The target was an MPN domain-containing protein from Trichosporonaceae, or possibly a single domain of it.

Target sequence: MASYTLTPEAYALPLLHAAAHPEANVAGLLLGRGSEVVTALPVLHRYAALSPTLELGIDMARAWGKQKDLEVVGYYEARSEGSGRAGESVLAALRAETPAALGLVLDNDKLRTNEAVYSTSPVDASVAWPSESVRAGALELVRKDGVQTHLRDLDDHLDDARNDWLGNEVVRVAVSKLS

Starting minibinder: MARRRRRPSPFEERRFRRFIREARRLGVSEGTIDAFYFYFELYGDEAALEKLEEFLEELREAAR

A model of the two together, with the target as the first chain:
Amino acid sequence: MASYTLTPEAYALPLLHAAAHPEANVAGLLLGRGSEVVTALPVLHRYAALSPTLELGIDMARAWGKQKDLEVVGYYEARSEGSGRAGESVLAALRAETPAALGLVLDNDKLRTNEAVYSTSPVDASVAWPSESVRAGALELVRKDGVQTHLRDLDDHLDDARNDWLGNEVVRVAVSKLS
Amino acid sequence: MARRRRRPSPFEERRFRRFIREARRLGVSEGTIDAFYFYFELYGDEAALEKLEEFLEELREAAR
């Protein structure tokens, strides 16, 4: 049974992405080394069919990761109640390429409560979550600091080329302070 | 999902450098530009160039 660890950054980025689009579905990629999930890349907050543009976006994420000695090791999604499935085409493509990929599923309603935020796919995946202080700090980035308002995904980049969806410097700097 | 690298032709390199110039003109960040260079290094063939050029066209259509 695989046992995964998540860095503070890998924990916080999907949470911030979901918080950026509370009335929509989001999806993105998890990057790491083996069972260590190191970071995430936000991809979608709108409906998208699998397209050459989305395929390039995934390949760019792989290239970006390889520059940092990271590989795509999983995916995340968050669903808003009543919304369709964001990123289903992304998830299908990932599973075909990496059958053992870790899936993280966020519940947007639990972002407003003290309940556990993430569930896993497969359901029996073992994850060593970050410390309680890191998890509480990540929620403060949303609730007190509004860091999610600076987060850009691939959809944003396609709307305006200046949106730096791979870099997300403002967000990554804020997240780097979690410990 | 390693892809076999091959040496791009001079024509393919010219098309890629044109893509890079256009992406920069639209304001694509240097970090993303670096990712395009690495993508071309990993996948650089006619199919990859067609995907890059289609991606660029979407960025152009969104620009105002």
């Amino acid at each position: 049974m695989a046992s995964y660890t998540l860095t503070p950054e890998a924990y916080a980025l999907p949470l911030l992405h979901a918080a950026a689009h509370p009335e929509a579905n989001v999806a993105g990629l998890l990057l790491g080394r083996g069972s260590e999930v190191v970071t995430a890349l936000p991809v979608l907050h709108r409906y998208a069919a699998l397209s050459p543009t989305l395929e390039l976006g995934i390949d760019m994420a792989r290239a970006w990761g390889k520059q940092k000695d990271l590989e795509v090791v999983g995916y995340y999604e968050a669903r808003s109640e009543g919304s369709g499935r964001a990123g289903e085409s992304v998830l299908a493509a990932l599973r075909a390429e990496t059958p053992a990929a870790l899936g993280l599923v966020l519940d947007n309603d639990k972002l407003r409560t003290n309940e556990a935020v993430y569930s896993t796919s497969p359901v029996d995946a073992s994850v060593a979550w970050p410390s309680e202080s890191v998890r509480a700090g990540a929620l403060e980035l949303v609730r007190k600091d509004g860091v999610q308002t600076h987060l850009r995904d691939l959809d944003d980049h396609l709307d305006d080329a200046r949106n730096d969806w791979l870099g997300n410097e403002v967000v990554r700097v804020a997240v780097s302070k979690l410990s | 999902m390693a892809r076999r690298r091959r040496r791009p032709s001079p024509f393919e390199e010219r098309r890629f450098r044109r893509f890079i110039r256009e992406a920069r003109r639209l304001g694509v960040s240097e970090g993303t530009i670096d990712a395009f260079y690495f993508y071309f290094e990993l996948y650089g063939d006619e199919a990859a160039l067609e995907k890059l050029e289609e991606f660029l066209e979407e960025l152009r259509e969104a620009a105002r």

All structures and effects described here were computed, not measured in experiments.

The first variant carried L26V, in the binder's first helix, where the leucine only grazed target A161 and R162. The predicted effect on binding was strongly detrimental. No reliable complex could be modelled. Such marginal contacts hardly explained the loss, but valine is β-branched and less suited to helices than leucine, so it may have disturbed the binder's own fold.

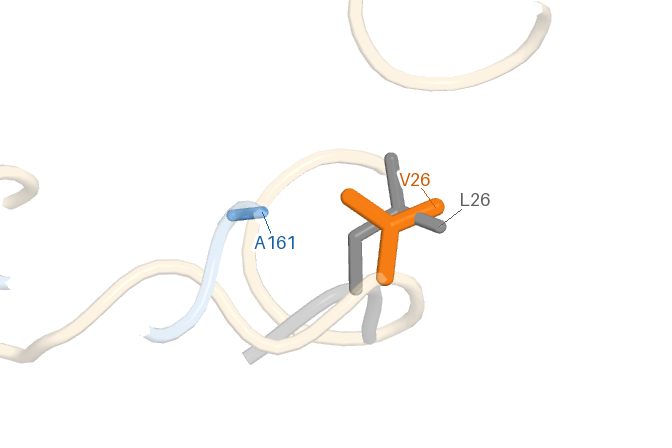
L26V beside target A161, with the old side chain in gray, the new one in orange and target residues in blue. These views use one predicted model apiece and draw its polar contacts as dashes; the text follows the consensus of the predictions, so the two can differ.

S29P changed a serine in the loop before the binder's second helix, which hydrogen-bonded to and lay against target D164. Under S29P, predicted affinity for the target went up. The proline gave up the hydrogen bond but rested against both R162 and D164. Its ring may have stiffened the loop in a shape that suited this target loop. The S29P design became the running best.

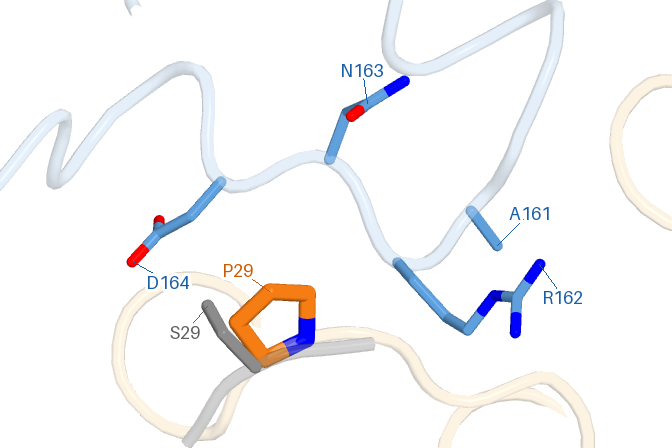
S29P with target A161, R162, N163 and D164.

T32N, in helix 2, replaced a threonine that leaned on target L166. The binder bearing T32N was predicted to perform like the running best. The asparagine kept that contact and hydrogen-bonded to target D164 and W165, while binder A35 gained contact with target W64. The new bonds may only have repaid the cost of taking an amide out of water. T32 was kept.

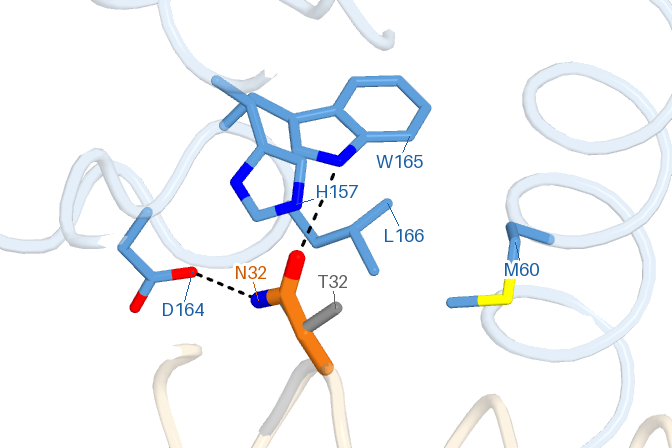
T32N with target M60, H157, D164, W165 and L166.

K51T, in helix 3, replaced a lysine that formed a salt bridge with target E55. The binder with K51T was a weaker predicted hit than the running best. The threonine merely brushed target L56. Binder L52 also lost its packing on target L56, and binder F55 and E58 lost their packing and hydrogen bond, respectively, with target T53. The long, positive side chain probably helped hold helix 3 against this acidic patch, so K51 stayed.

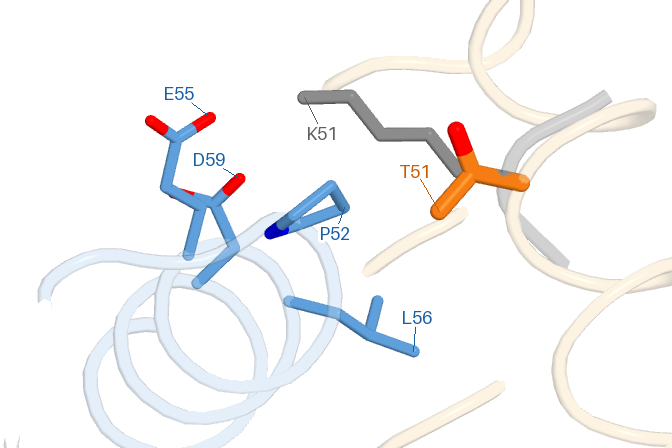
K51T with target P52, E55, L56 and D59.

L59W exchanged a helix 3 leucine that nestled against target H157, L158 and A161. Its computed effect on binding was severely detrimental. The variant had no trustworthy docked structure, and the likely reason was that a bulky indole could not fit a space that leucine already filled. L59 was retained.

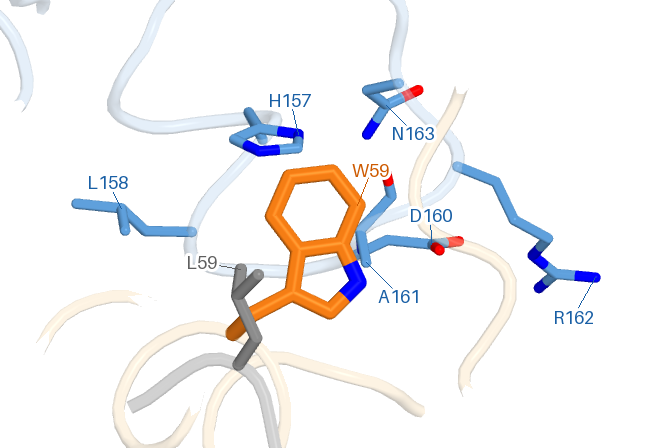
L59W, laid onto the earlier design's pose, with target H157, L158, D160, A161, R162 and N163.

L52Y, also in helix 3, altered a leucine that sat against target L56. Under L52Y, modelled affinity fell sharply. The binder could no longer be placed on the target with confidence. A larger ring with a polar tip may have crowded either this leucine pairing or the binder's own core, and the substitution was dropped.

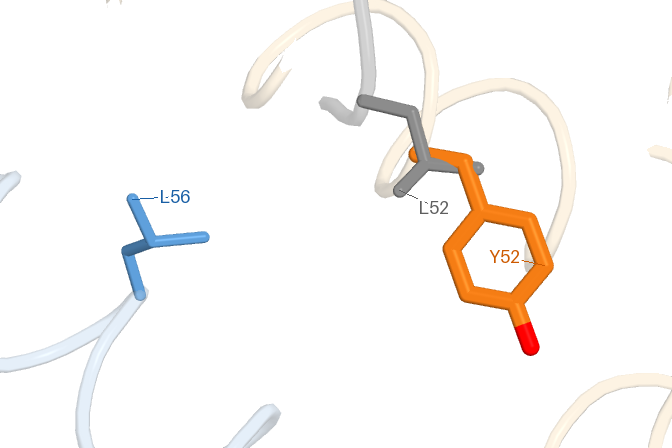
L52Y with target L56.

Y39K replaced a helix 2 tyrosine that lay across target L56 and D59. The binder bearing Y39K was predicted to underperform the running best by a wide margin. No dependable binding mode emerged. Although lysine could in principle have paired with D59, it lacked the broad ring that covered L56, which was probably the more important role. Y39 remained.

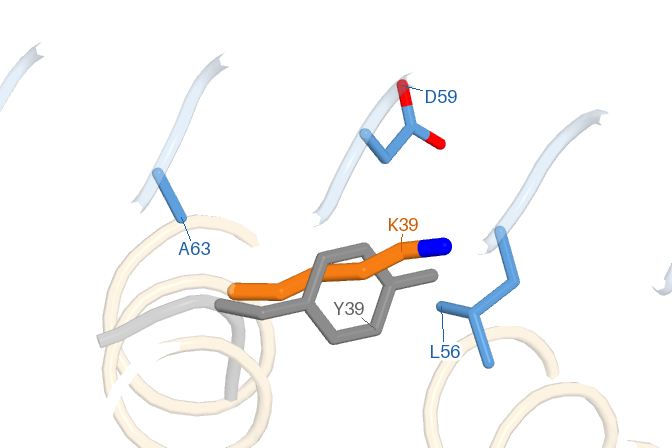
Y39K, laid onto the earlier design's pose, with target L56, D59 and A63.

F55K changed the helix 3 phenylalanine that sat among target T53, L56, L154, H157 and L158. The binder with F55K was a far weaker hit in the prediction. Its position on the target was left uncertain. Removing the ring and putting a charge into a leucine-rich hollow would both be expected to cost binding, and F55K was set aside.

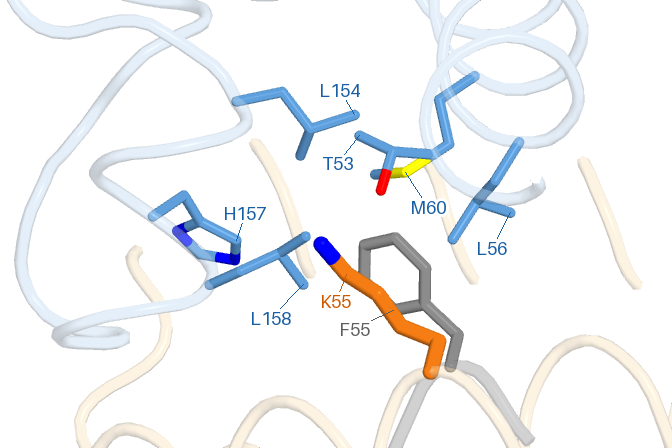
F55K with target T53, L56, M60, L154, H157 and L158.

F55Y added a hydroxyl to the same phenylalanine, in the hollow around target L56, H157 and L158. The predicted effect on binding was favorable. The tyrosine still packed against those residues and now hydrogen-bonded to H157, though it no longer touched T53 or L154. Binder A35 and Y43 gained contact with target W64 and D59, respectively, while binder L59 lost target H157. Tyrosine seemed to preserve the aromatic fit while supplying a partner for the histidine. The S29P/F55Y design became the running best.

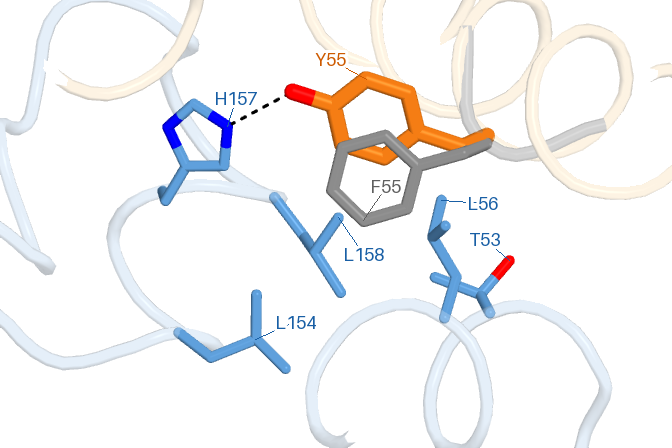
F55Y with target T53, L56, L154, H157 and L158.

F36A removed a helix 2 ring that rested on target M60. Under F36A, computed affinity held steady. The alanine scarcely reached M60, and binder K51 lost a salt bridge it had been making with target D59. Neither interaction appeared essential, despite the size of the deleted ring. With nothing gained, F36 was kept.

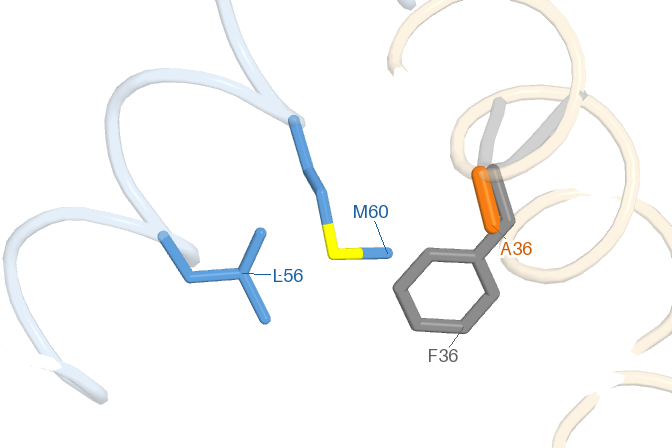
F36A with target L56 and M60.

E54V replaced a helix 3 glutamate that lay against target P52. The binder bearing E54V performed like the running best in the prediction. The valine left P52 and only skimmed target T53. This position probably sat at the rim of the interface, where neither the charge nor the contact mattered much. E54 stayed.

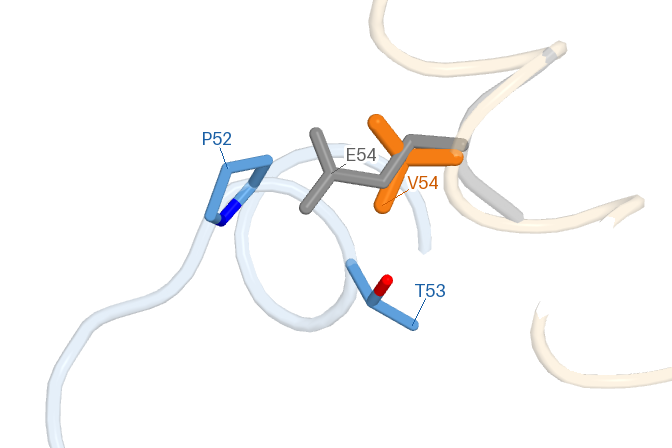
E54V with target P52 and T53.

V28Y changed the loop valine that was tucked against target H157. The binder with V28Y was predicted to be a much weaker hit than the running best. Modelling gave no convincing complex. Tyrosine was probably too large for this spot, especially as binder Y55 also lay against H157. V28 was retained.

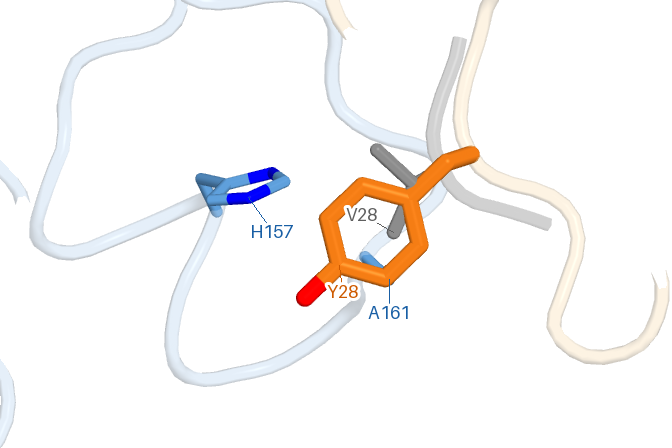
V28Y with target H157 and A161.

D34H, in helix 2, replaced an aspartate that made only glancing contact with target Q67. The modelled effect on binding was strongly detrimental. The histidine touched Q67 just as lightly, and binder Y43 lost its contact with target D59. These small changes did not explain so large a drop. The negative charge may have mattered within the arginine-rich binder itself, and D34 was kept.

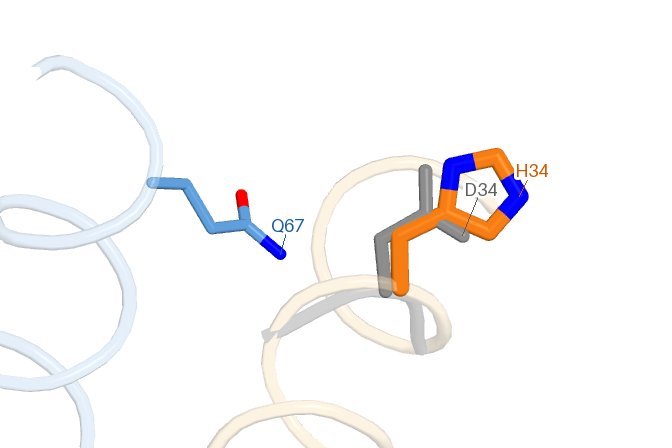
D34H with target Q67.

G27Q gave a side chain to a loop glycine that lay at the fringe of target A161 and R162. Under G27Q, predicted affinity was essentially unchanged. The glutamine settled against R162, but that contact was probably too exposed to add much, or was offset by the loss of glycine's backbone freedom. It was not carried forward.

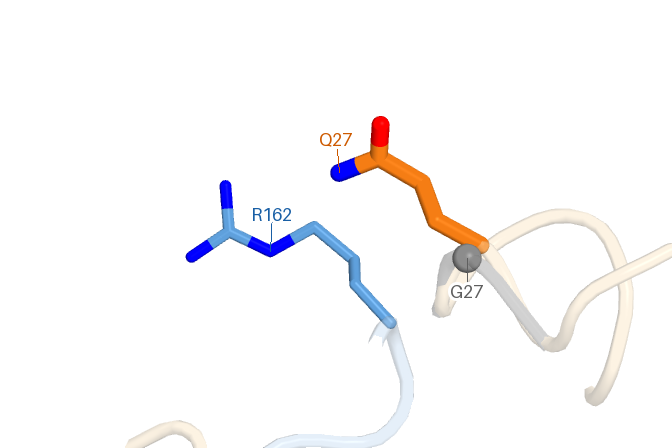
G27Q with target R162.

L26R returned to the helix 1 leucine that faintly touched target A161 and R162. The binder bearing L26R was predicted to underperform the running best. The arginine only grazed A161. Binder D34 gained a backbone hydrogen bond to target Q67, binder L59 regained target H157, and binder R60 formed a backbone-to-backbone hydrogen bond with target L158, while binder A62 lost target D159. Since both valine and arginine fared worse here, leucine's shape may have supported the binder's fold near the loop. L26 stayed.

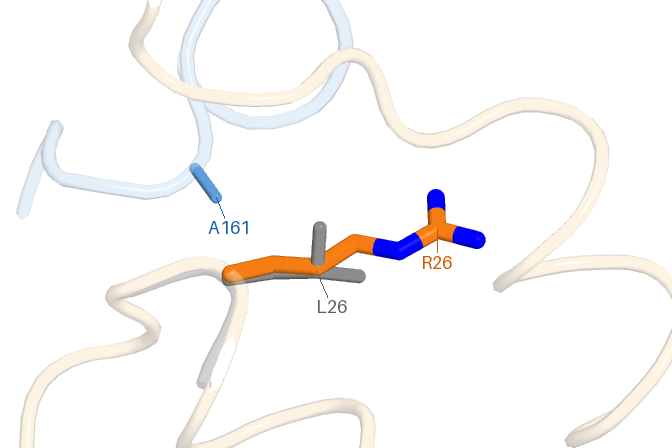
L26R with target A161.

A35L enlarged a helix 2 alanine that sat against target W64. The binder with A35L was a weaker computed hit than the running best. The leucine reached target M60, A63, W64 and Q67, and binder Y39 and L42 gained target A63 and K66, respectively. However, binder Y39 lost target L56, binder Y43 lost target D59, and binder K51 lost its salt bridge with target E55. The extra bulk apparently shifted the binder away from more valuable contacts, so A35 was kept.

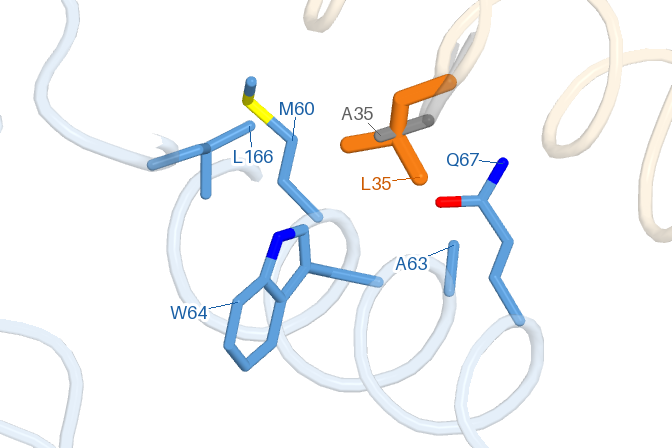
A35L with target M60, A63, W64, Q67 and L166.

Y55L replaced the helix 3 tyrosine that packed against target L56, H157 and L158 and hydrogen-bonded to H157. Its predicted effect on binding was detrimental. The leucine reached only L56. Binder L59 regained target H157, while binder E54 lost target P52. With tyrosine ahead of phenylalanine, leucine behind tyrosine and lysine far behind, the site seemed to want an uncharged ring large enough to span the hollow. Y55 remained.

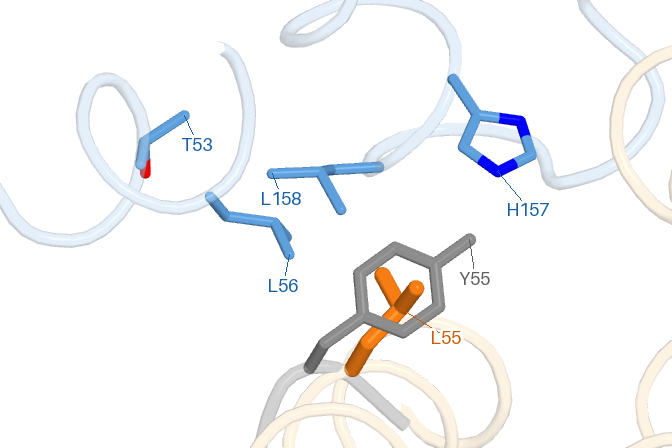
Y55L with target T53, L56, H157 and L158.

Y43F removed the hydroxyl from a helix 2 tyrosine that leaned on target D59. Under Y43F, modelled affinity stayed level. The phenylalanine kept that contact, and binder Y39 picked up target M60. Unlike the hydroxyl at binder position 55, this one seemed to contribute little. Y43 was kept.

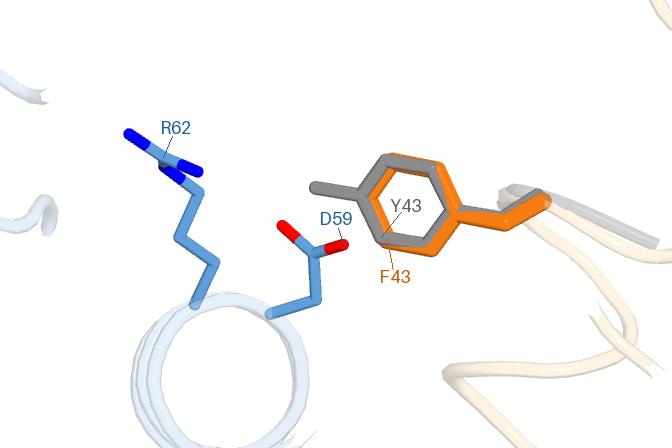
Y43F with target D59 and R62.

The best design overall was S29P/F55Y, which was predicted to bind better than the starting design and had a confidently modelled interface.

Final sequence: MARRRRRPSPFEERRFRRFIREARRLGVPEGTIDAFYFYFELYGDEAALEKLEEYLEELREAAR

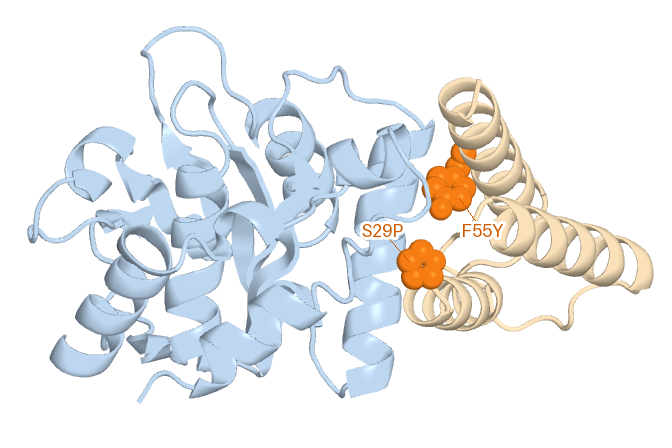
The whole final complex, with the target in pale blue, the binder in pale orange and the side chains that differ from the start as orange spheres.

The predictions favored a binder that closely covered the target's hydrophobic patch around L56 and L158, along with the neighboring H157. On the binder, that meant an aromatic ring at position 55, preferably a tyrosine able to hydrogen-bond to target H157, and a ring at 39 over target L56 and D59. Around these, the models preferred moderate aliphatic side chains: binder L52 against target L56, binder L59 against target L158 and A161, and binder V28 against target H157. They also favored a positive residue at binder 51 for target E55 and D59, a proline at 29 against target R162 and D164, and a small residue at 35 facing target W64. Binder L26 and D34 were best left alone despite their slight contacts.

The changes to avoid, by these predictions, were lysine in place of the rings at binder 39 and 55, large aromatics at 28, 52 and 59, and added bulk at 35. Binder positions 27, 32, 36, 43 and 54 each tolerated the one substitution tried, and extra contacts or hydrogen bonds there brought no predicted gain.